# Shaping a minibinder against the 5'-deoxynucleotidase HDDC2

Our target was metazoan HDDC2, with this sequence: MTSNVTKLLEFMSKIGQLKRVKRTGWVLRRVQEPESVSDHMYRMAIMSMLLTPEKYPNIDKERCIKLALVHDMAECIVGDIAPADGISKEEKHKREQNAMSELGDLIADEETQKEIHGLWEEYEHQSSEEAKVVKDLDRFEMVLQAHEYEVQENRPGELQDFFDSTKGKFQHPGVQEWVDQLYSNRDKHLQTKSSHNPKKQKLDRTSNTQATDSESS

Our starting point was this 68-residue minibinder: MSAVRRNGPSSWTPEQVDVFWRFEEENAPPGLPLPVSDDDETPEEEAEYLAFAERLDAAFDEWARANR

Predicted structure:
């Protein structure tokens, strides 16, 4: 019989794989050192700490922190499944559900197992106001990261499709305020750089052309 | 599913990323958005991405055979 501690170490090792799963969107855009899934989840958890009671009087920010840390846990087993993988939403959900069950089976404490699984389901089904806020943070963390890559790699405007795909989807006024400031900062950066990049070369068209049209969804 | 694609894009080498974009450049219908998150896809967009992915599988298999 495998001990409960041996199973917990296996759980910890599987979670540790999140440090090695590169975020698909950045890999496809040839980002030099793409962040891991765990990097993304960590920053979302920190962003959750910034939700103030004044702006979010009916939001449990501690629950938001937990949601951020749990919502992508299944990716340690199934990877960061993107549409380019050819896997339907239903099949993706089934794989992630099975992965969460596998992870939960490694946790002997039933209360802890139920909490982790319940947080994953809560996010998956968008069944709480906290889960909806964390979804806004997921989108915001992505566009913040996209802007940071544009600056760091001197690629102004080249990650526009991430901005286009999230346009108009931020639901919470506090997050919308962050987005407005990010857009303003990015517009200033684009103005100082785009005048020195007159070619909208098709070498970079997959990030420009396809991304700038993504609002059609 | 092609062996090249079984690990998903997060595991792709720069060469595999190049295959993807060359295929996309040569074969993408105008106006098909590159998905950022499947949570926001319409059913029509999902169907288009699944069809594209099948053709991409064939392209990866051809590339792998040609590069042995």
């Amino acid at each position: 019989m495998t001990s409960n501690v041996t199973k917990l170490l296996e759980f910890m090792s599987k979670i540790g794989q999140l440090k090695r799963v590169k975020r698909t969107g950045w890999v496809l855009r040839r980002v030099q050192e793409p962040e891991s899934v765990s990097d993304h989840m960590y920053r979302m958890a920190i962003m959750s700490m910034l939700l103030t009671p004044e702006k979010y009087p009916n939001i449990d920010k501690e629950r938001c922190i937990k949601l951020a840390l749990v919502h992508d846990m299944a990716e340690c087993i199934v990877g960061d499944i993107a549409p380019a993988d050819g896997i339907s939403k239903e099949e993706k959900h089934k794989r992630e559900q099975n992965a969460m069950s596998e992870l939960g089976d490694l946790i002997a404490d039933e209360e802890t197992q139920k909490e982790i699984h319940g947080l994953w389901e809560e996010y998956e089904h968008q069944s709480s106001e906290e889960a909806k806020v964390v979804k806004d943070l997921d989108r915001f963390e992505m566009v913040l990261q996209a802007h940071e890559y544009e600056v760091q790699e001197n690629r102004p405007g080249e990650l526009q499709d991430f901005f286009d795909s999230t346009k108009g989807k931020f639901q919470h006024p506090g997050v919308q305020e962050w987005v407005d400031q990010l857009y303003s900062n990015r517009d200033k950066h684009l103005q100082t750089k785009s005048s020195h990049n007159p070619k909208k070369q098709k070498l970079d068209r997959t990030s420009n052309t396809q991304a700038t049209d993504s609002e059609s969804s | 599913m092609s062996a090249v694609r079984r690990n998903g894009p997060s595991s792709w080498t720069p060469e595999q990323v190049d295959v993807f974009w060359r295929f996309e450049e040569e074969n993408a219908p105008p106006g098909l958005p590159l998905p950022v998150s499947d949570d926001d896809e319409t059913p029509e967009e999902e169907a288009e991405y699944l069809a594209f992915a099948e053709r991409l599988d064939a392209a990866f298999d051809e590339w792998a055979r040609a590069n042995r």

Let's begin with the site. On the target, V27 and L28 offered a nonpolar surface beside R29 and R30, while the stretch from P83 to K89 offered backbone groups for hydrogen bonding. Target M142 and F162 formed another hydrophobic patch, with K135 and K169 nearby. The binder met these with an N-terminal loop, two helices and the central loop between them.

Every structure and binding effect described here was computed, and none was measured. Each variant was made from, and compared with, the best design so far, which I'll call the parent sequence. Edits always refer to binder residues.

## Helix 1 and the central loop

We began with E24→P + E25→A + L32→M. In helix 1, E24 formed a salt bridge with target R205 and E25 grazed it, while loop residue L32 had no steady partner. The modelled interface deteriorated. The binder could no longer be placed reliably, perhaps because proline disturbed the helix, though that edit was never tested alone.

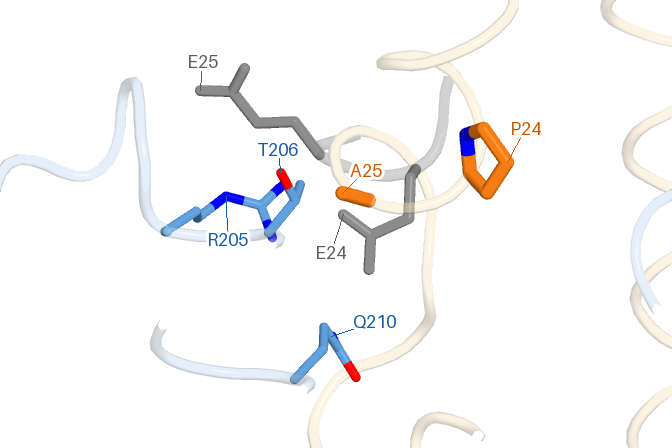
E24→P + E25→A overlaid on the parent pose near target R205, T206 and Q210, with old side chains gray, new ones orange and target residues blue. The close-ups each come from a single predicted structure, whose polar contacts are dashed; only those that persist from model to model count as bonds in the text.

Next came D18→E, lengthening a helix 1 side chain that paired with target R30. Predicted affinity was higher, and this became the parent sequence. Curiously, E18 held no steady contact. The pose shifted, moving binder P35 off target P83 and onto G25, R29 and F162, so the benefit may have been indirect.

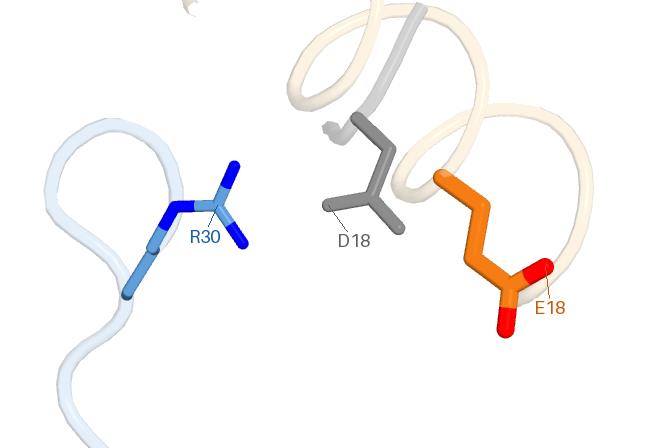
D18→E with target R30.

In P33→E + L34→M + L50→M, the original P33 brushed target R29 and P83, L34 lay against target S165, and L50 in helix 2 covered target G86 and I87. The combination was predicted to be harmful. M34 moved to target A84, M50 exchanged target I87 for S88, and E33 only skimmed target K202. Binder R5 also let go of target A84 and D85, which may have contributed.

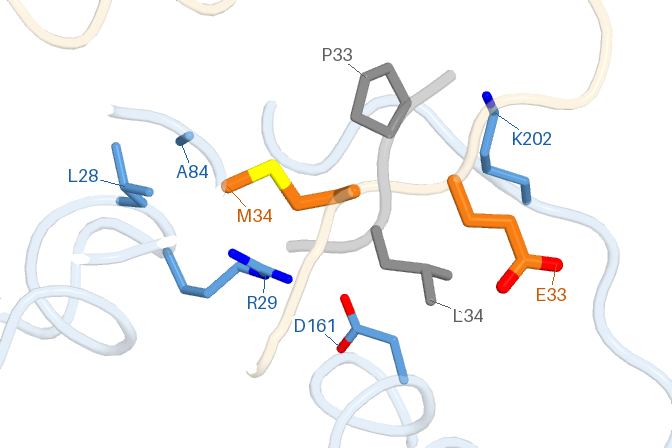
P33→E + L34→M, the parent overlaid on the new pose, with target L28, R29, A84, D161 and K202.

Now consider E25→D + P35→L + Y49→R. E25 had no steady partner, P35 sat against target G25, L28, R29 and F162, and Y49 in helix 2 rested on target P83. The modelled interface improved, and all three edits were kept. L35 spanned target L28, R29, D161 and F162, while R49 added hydrogen bonds to the target backbone at P83 and I87. Leucine's nonpolar reach and arginine's hydrogen-bond donors were both plausible causes.

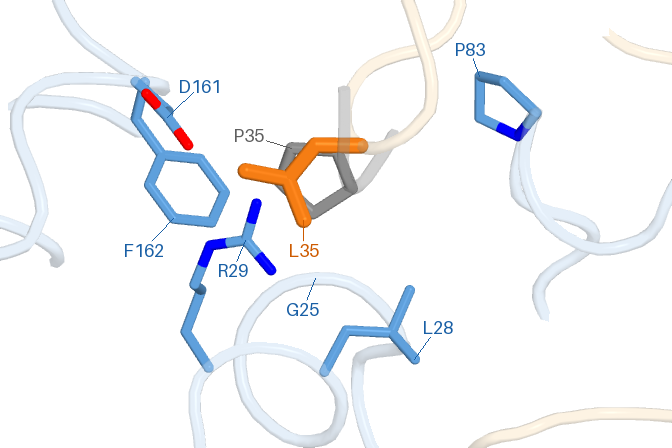
P35→L among target G25, L28, R29, P83, D161 and F162.

The variant P33→L + L34→P + E41→Y altered the central loop. L34 shared a backbone hydrogen bond with target A84, whereas P33 and E41 only grazed target P83 and K89, respectively. Predicted affinity was much lower. P34 lay against target S165, Y41 met target P83, and L33 found no partner. Proline lacks an amide hydrogen and restricts the backbone, so it may have distorted the loop, where binder L35 and V36 also lost contacts.

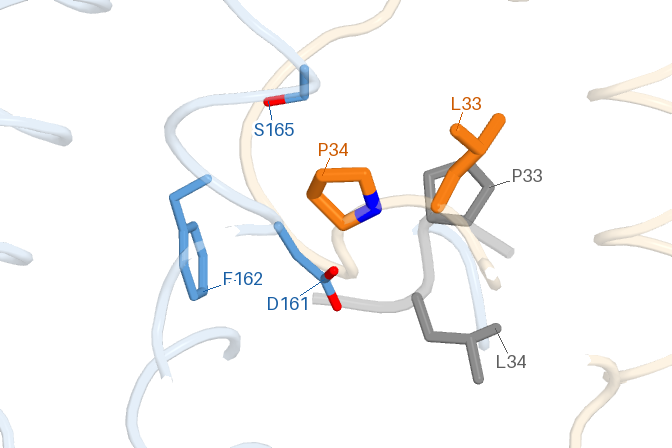
P33→L + L34→P, the parent overlaid on the new pose, with target D161, F162 and S165.

## Around target L28 and A84

What about W21→Y? This helix 1 tryptophan hydrogen-bonded to the backbone of target L28 and leaned on R30. The edit was predicted to be harmless but offered no gain, so the parent sequence stayed. Y21 kept the contact with target R30 without the hydrogen bond, suggesting that an aromatic ring sufficed in this setting.

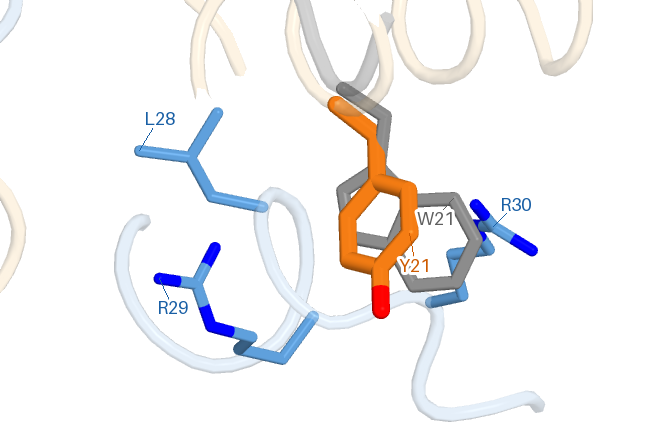
W21→Y beside target L28, R29 and R30.

Then came Q16→G + E24→A + V36→I. Q16 had no steady contact, E24 now paired with target R29, and V36 sat on target M142, F162 and S165. Together the edits were predicted to be helpful, and they were carried forward. A24 gave up the salt bridge, and I36 additionally reached target D161. In the binder's N-terminal loop, P9 lost contacts while R6 and W12 engaged target D85, so the gain may have arisen away from the edited positions.

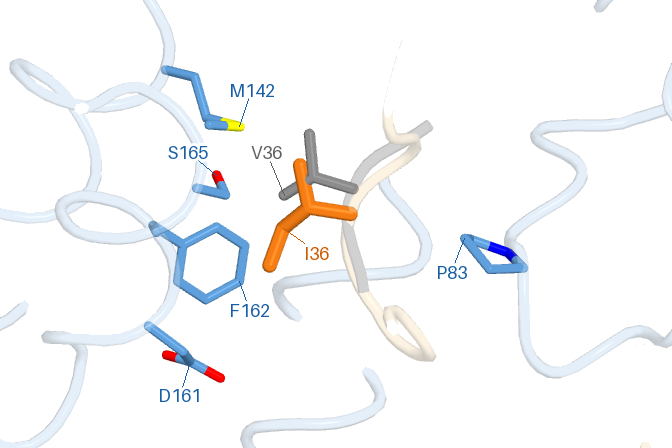
V36→I with target P83, M142, D161, F162 and S165.

P9→S replaced a loop proline that by now only brushed target G79. Predicted affinity was about the same, and the edit was not kept. Serine made no steady contact, consistent with a position that contributed little in this pose.

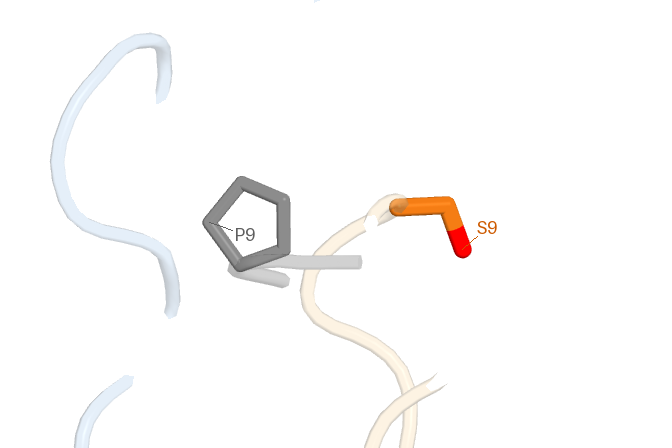
P9→S, the parent overlaid on the new pose, with no target residue close enough to draw.

Over in helix 2, A53→V enlarged a side chain resting on target G86. The modelled interface was essentially unchanged, and alanine stayed. Valine reached target A84 as well, so there seemed to be room for a larger group but little reward for it.

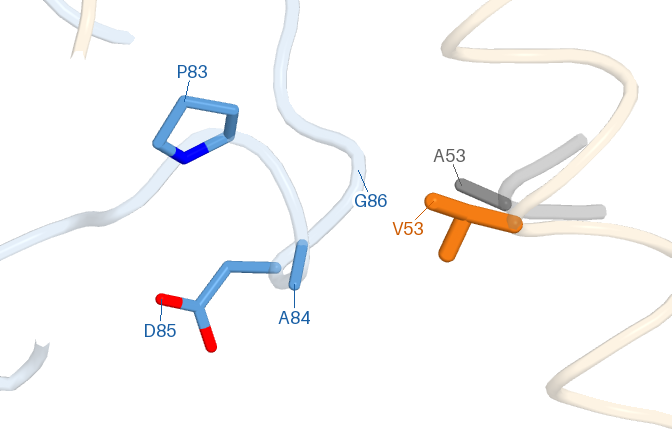
A53→V beside target P83, A84, D85 and G86.

With F20→I, the residue in question was a helix 1 phenylalanine lying across target L28 and A84. Here predicted affinity was lower. Isoleucine scarcely reached either residue, probably because its shorter, branched side chain could not fill the space covered by the ring.

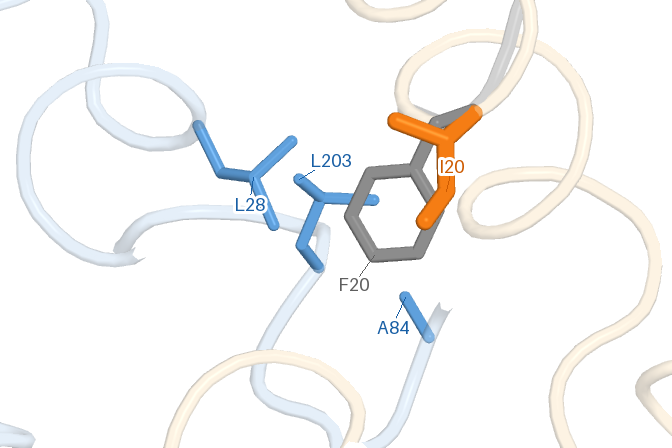
F20→I with target L28, A84 and L203.

## The target's R30 flank and F162 patch

Take R6→D + V17→I + L34→S. R6 formed a salt bridge with target D85, V17 touched target V27, L28 and R30, and L34 held target A84. The modelled interface deteriorated. The pose shifted, and although I17 kept the same partners, D6 lost the bridge and S34 merely grazed target P83. Binder L35 also left target L28 and R29. Charge reversal near an aspartate and a less hydrophobic loop were both possible causes.

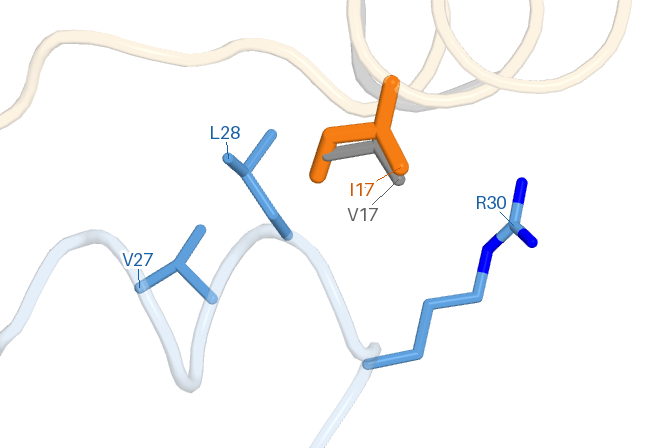
V17→I against target V27, L28 and R30.

The next variant was P14→E + V17→I + I36→V. P14 in helix 1 had no steady partner, V17 lay on target V27, L28 and R30, and I36 covered target M142, D161, F162 and S165. Predicted affinity was higher, giving a new parent sequence. E14 formed a salt bridge with target R30, and binder R5 gained one with target D85. I17 retained valine's partners, while V36 gave up only target D161. The new charge pairs offered a likely explanation, though no edit was isolated.

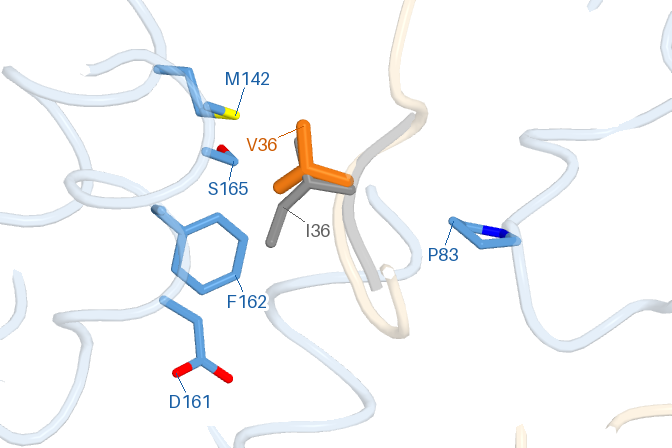
I36→V with target P83, M142, D161, F162 and S165.

For E18→N + L34→V + V36→S, recall that V36 sat on target M142, F162 and S165. E18 only brushed target R30, and L34 now lightly touched target L28, P83 and A84. This set was predicted to be very harmful. N18 hydrogen-bonded to target R30, but the pose shifted, V34 made only glancing contacts, and S36 left the patch. A small polar side chain was probably a poor match for methionine and phenylalanine.

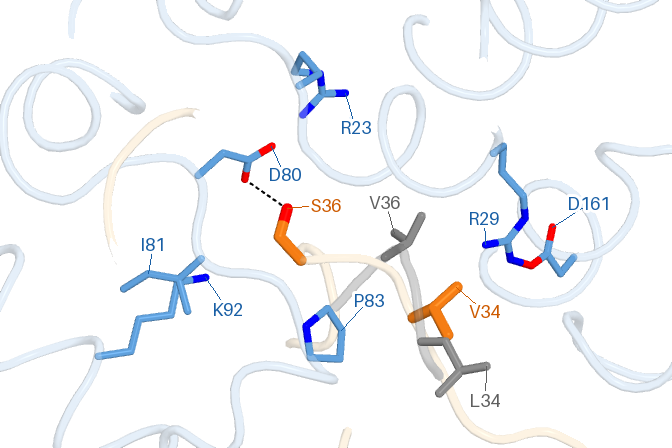
L34→V + V36→S, the parent overlaid on the new pose, with target residues including R29, P83 and D161.

V36→A changed that valine alone, trimming the side chain that met target M142, F162 and S165. The result was lower predicted affinity. Alanine still touched target M142 and F162 but lost S165, suggesting that the patch needed some bulk as well as nonpolar character.

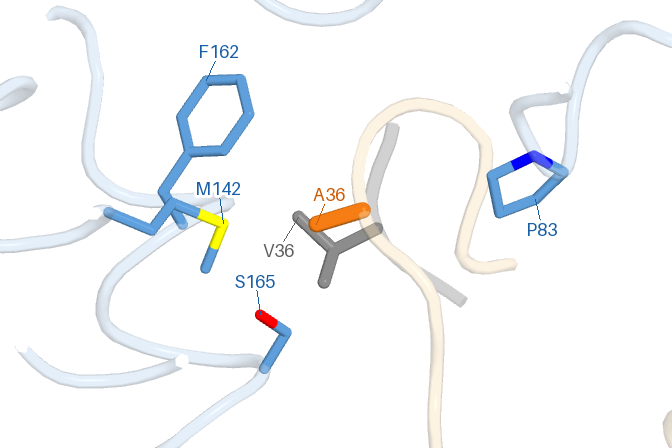
V36→A with target P83, M142, F162 and S165.

## Along the target backbone

In N7→L + W21→Y + D57→E, only W21 had steady contacts to begin with, bonding to the backbone of target L28 and resting on R29. The modelled interface deteriorated sharply. Y21 lay against target R30, and the salt bridges from binder R5, R6 and E14 disappeared. Tyrosine had been tolerated in an earlier parent sequence, and neither L7 nor E57 engaged the target, so the contacts did not reveal which edit was responsible.

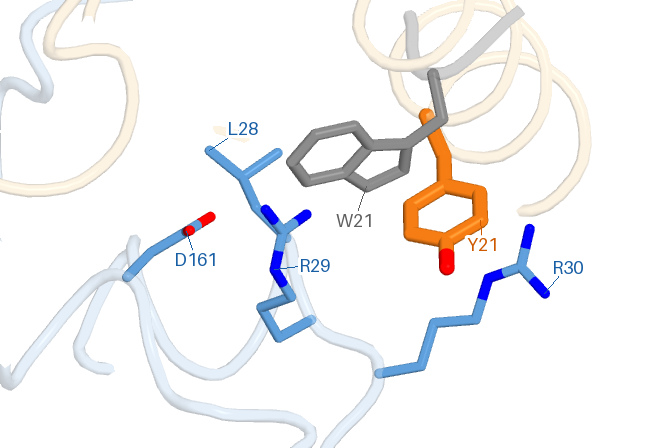
W21→Y near target L28, R29, R30 and D161.

Another variant combined I17→V + W21→F + S37→W. I17 touched target V27, L28 and R30, W21 held target L28 and R29, and S37 grazed target P83. These edits were predicted to be harmful. W37 hydrogen-bonded to the backbone of target I81 and spread over A82, P83, K89 and K92. However, V17 retained only target V27, F21 could not donate tryptophan's hydrogen bond, and binder R5 and E14 lost their salt bridges. Those losses apparently outweighed the added surface.

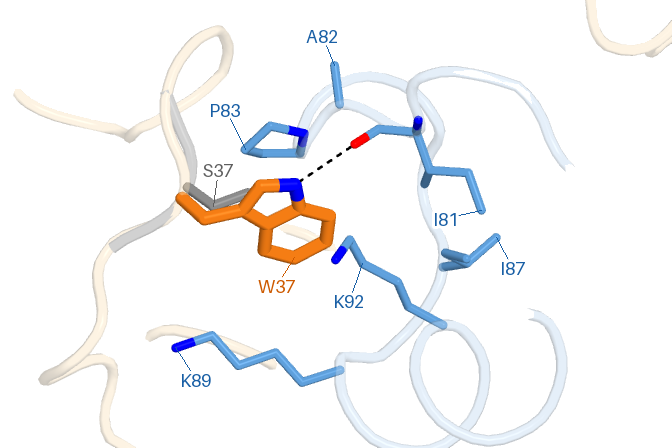
S37→W among target I81, A82, P83, I87, K89 and K92.

R49→Q replaced the arginine that rested on target P83 and bonded to the backbone of P83 and I87. Predicted affinity came out lower. Glutamine kept the packing but made neither hydrogen bond, which pointed to the value of arginine's length and guanidinium group.

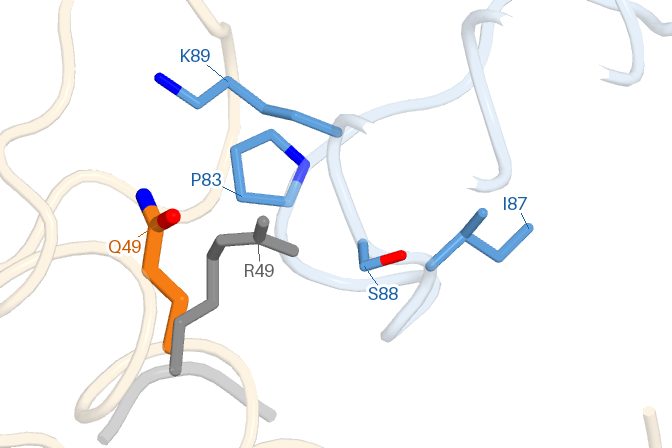
R49→Q beside target P83, I87, S88 and K89.

F20→M + W21→Q + E46→W involved both helices. F20 spanned target L28 and A84, W21 held target L28 and R29, and E46 touched target S88 while bonding to the backbone of K89. The modelled interface deteriorated greatly. No reliable placement emerged, leaving no contacts to interpret, but replacing both aromatic rings and a hydrogen-bond acceptor may have removed too much support at once.

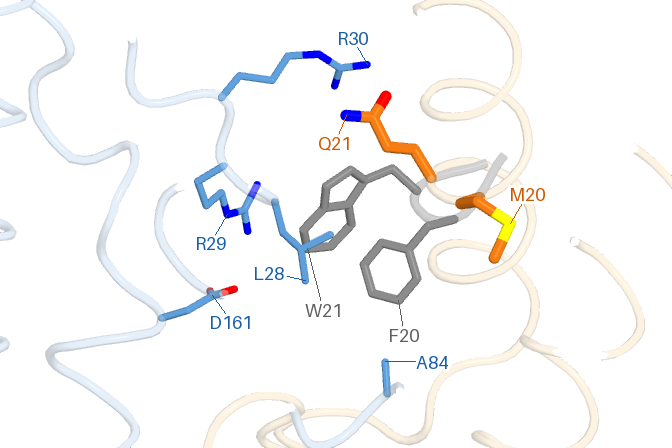
F20→M + W21→Q overlaid on the parent pose, with target L28, R29, R30, A84 and D161.

## The interface as a whole

The best design was the one produced by P14→E + V17→I + I36→V, and its predicted interface was confident and far better than the starting one. Altogether it carried P14→E + Q16→G + V17→I + D18→E + E24→A + E25→D + P35→L + Y49→R.

Its sequence was: MSAVRRNGPSSWTEEGIEVFWRFADENAPPGLPLLVSDDDETPEEEAERLAFAERLDAAFDEWARANR

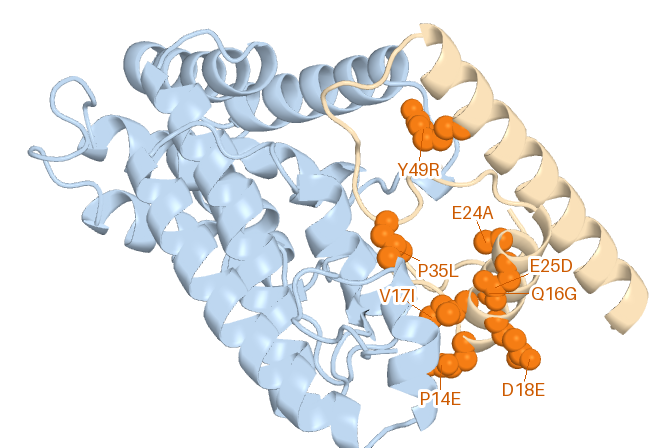
The final complex, with the target pale blue, the binder pale orange and side chains that differ from the start as orange spheres.

So what did HDDC2 want from a binder? The predictions favored nonpolar contact in two places. Binder I17, F20 and W21 gathered around target L28, with phenylalanine preferred over isoleucine at 20 and tryptophan the safest choice at 21. In the central loop, binder L35 linked target L28 to F162, and position 36 suited valine or isoleucine against target M142 and F162.

Around these, the favored models placed complementary polar groups. Binder R49 and E46 bonded to the target backbone between P83 and K89, with the arginine supported by a single-edit comparison. Binder R5 and R6 faced target D85, while the binder's acidic E14, D38 and D39 met target R30, K169 and the K135 and R139 pair, respectively.

The predictions argued against shrinking binder position 36, removing the ring at 20 or shortening R49. More tentatively, since these edits came in groups, they disfavored proline at 24 or 34 and an acid at 6. Extra contact at 37 or 53 brought no predicted gain in the variants tried, so the models favored preserving the hydrophobic contacts and their surrounding polar bonds over simply covering more of the target.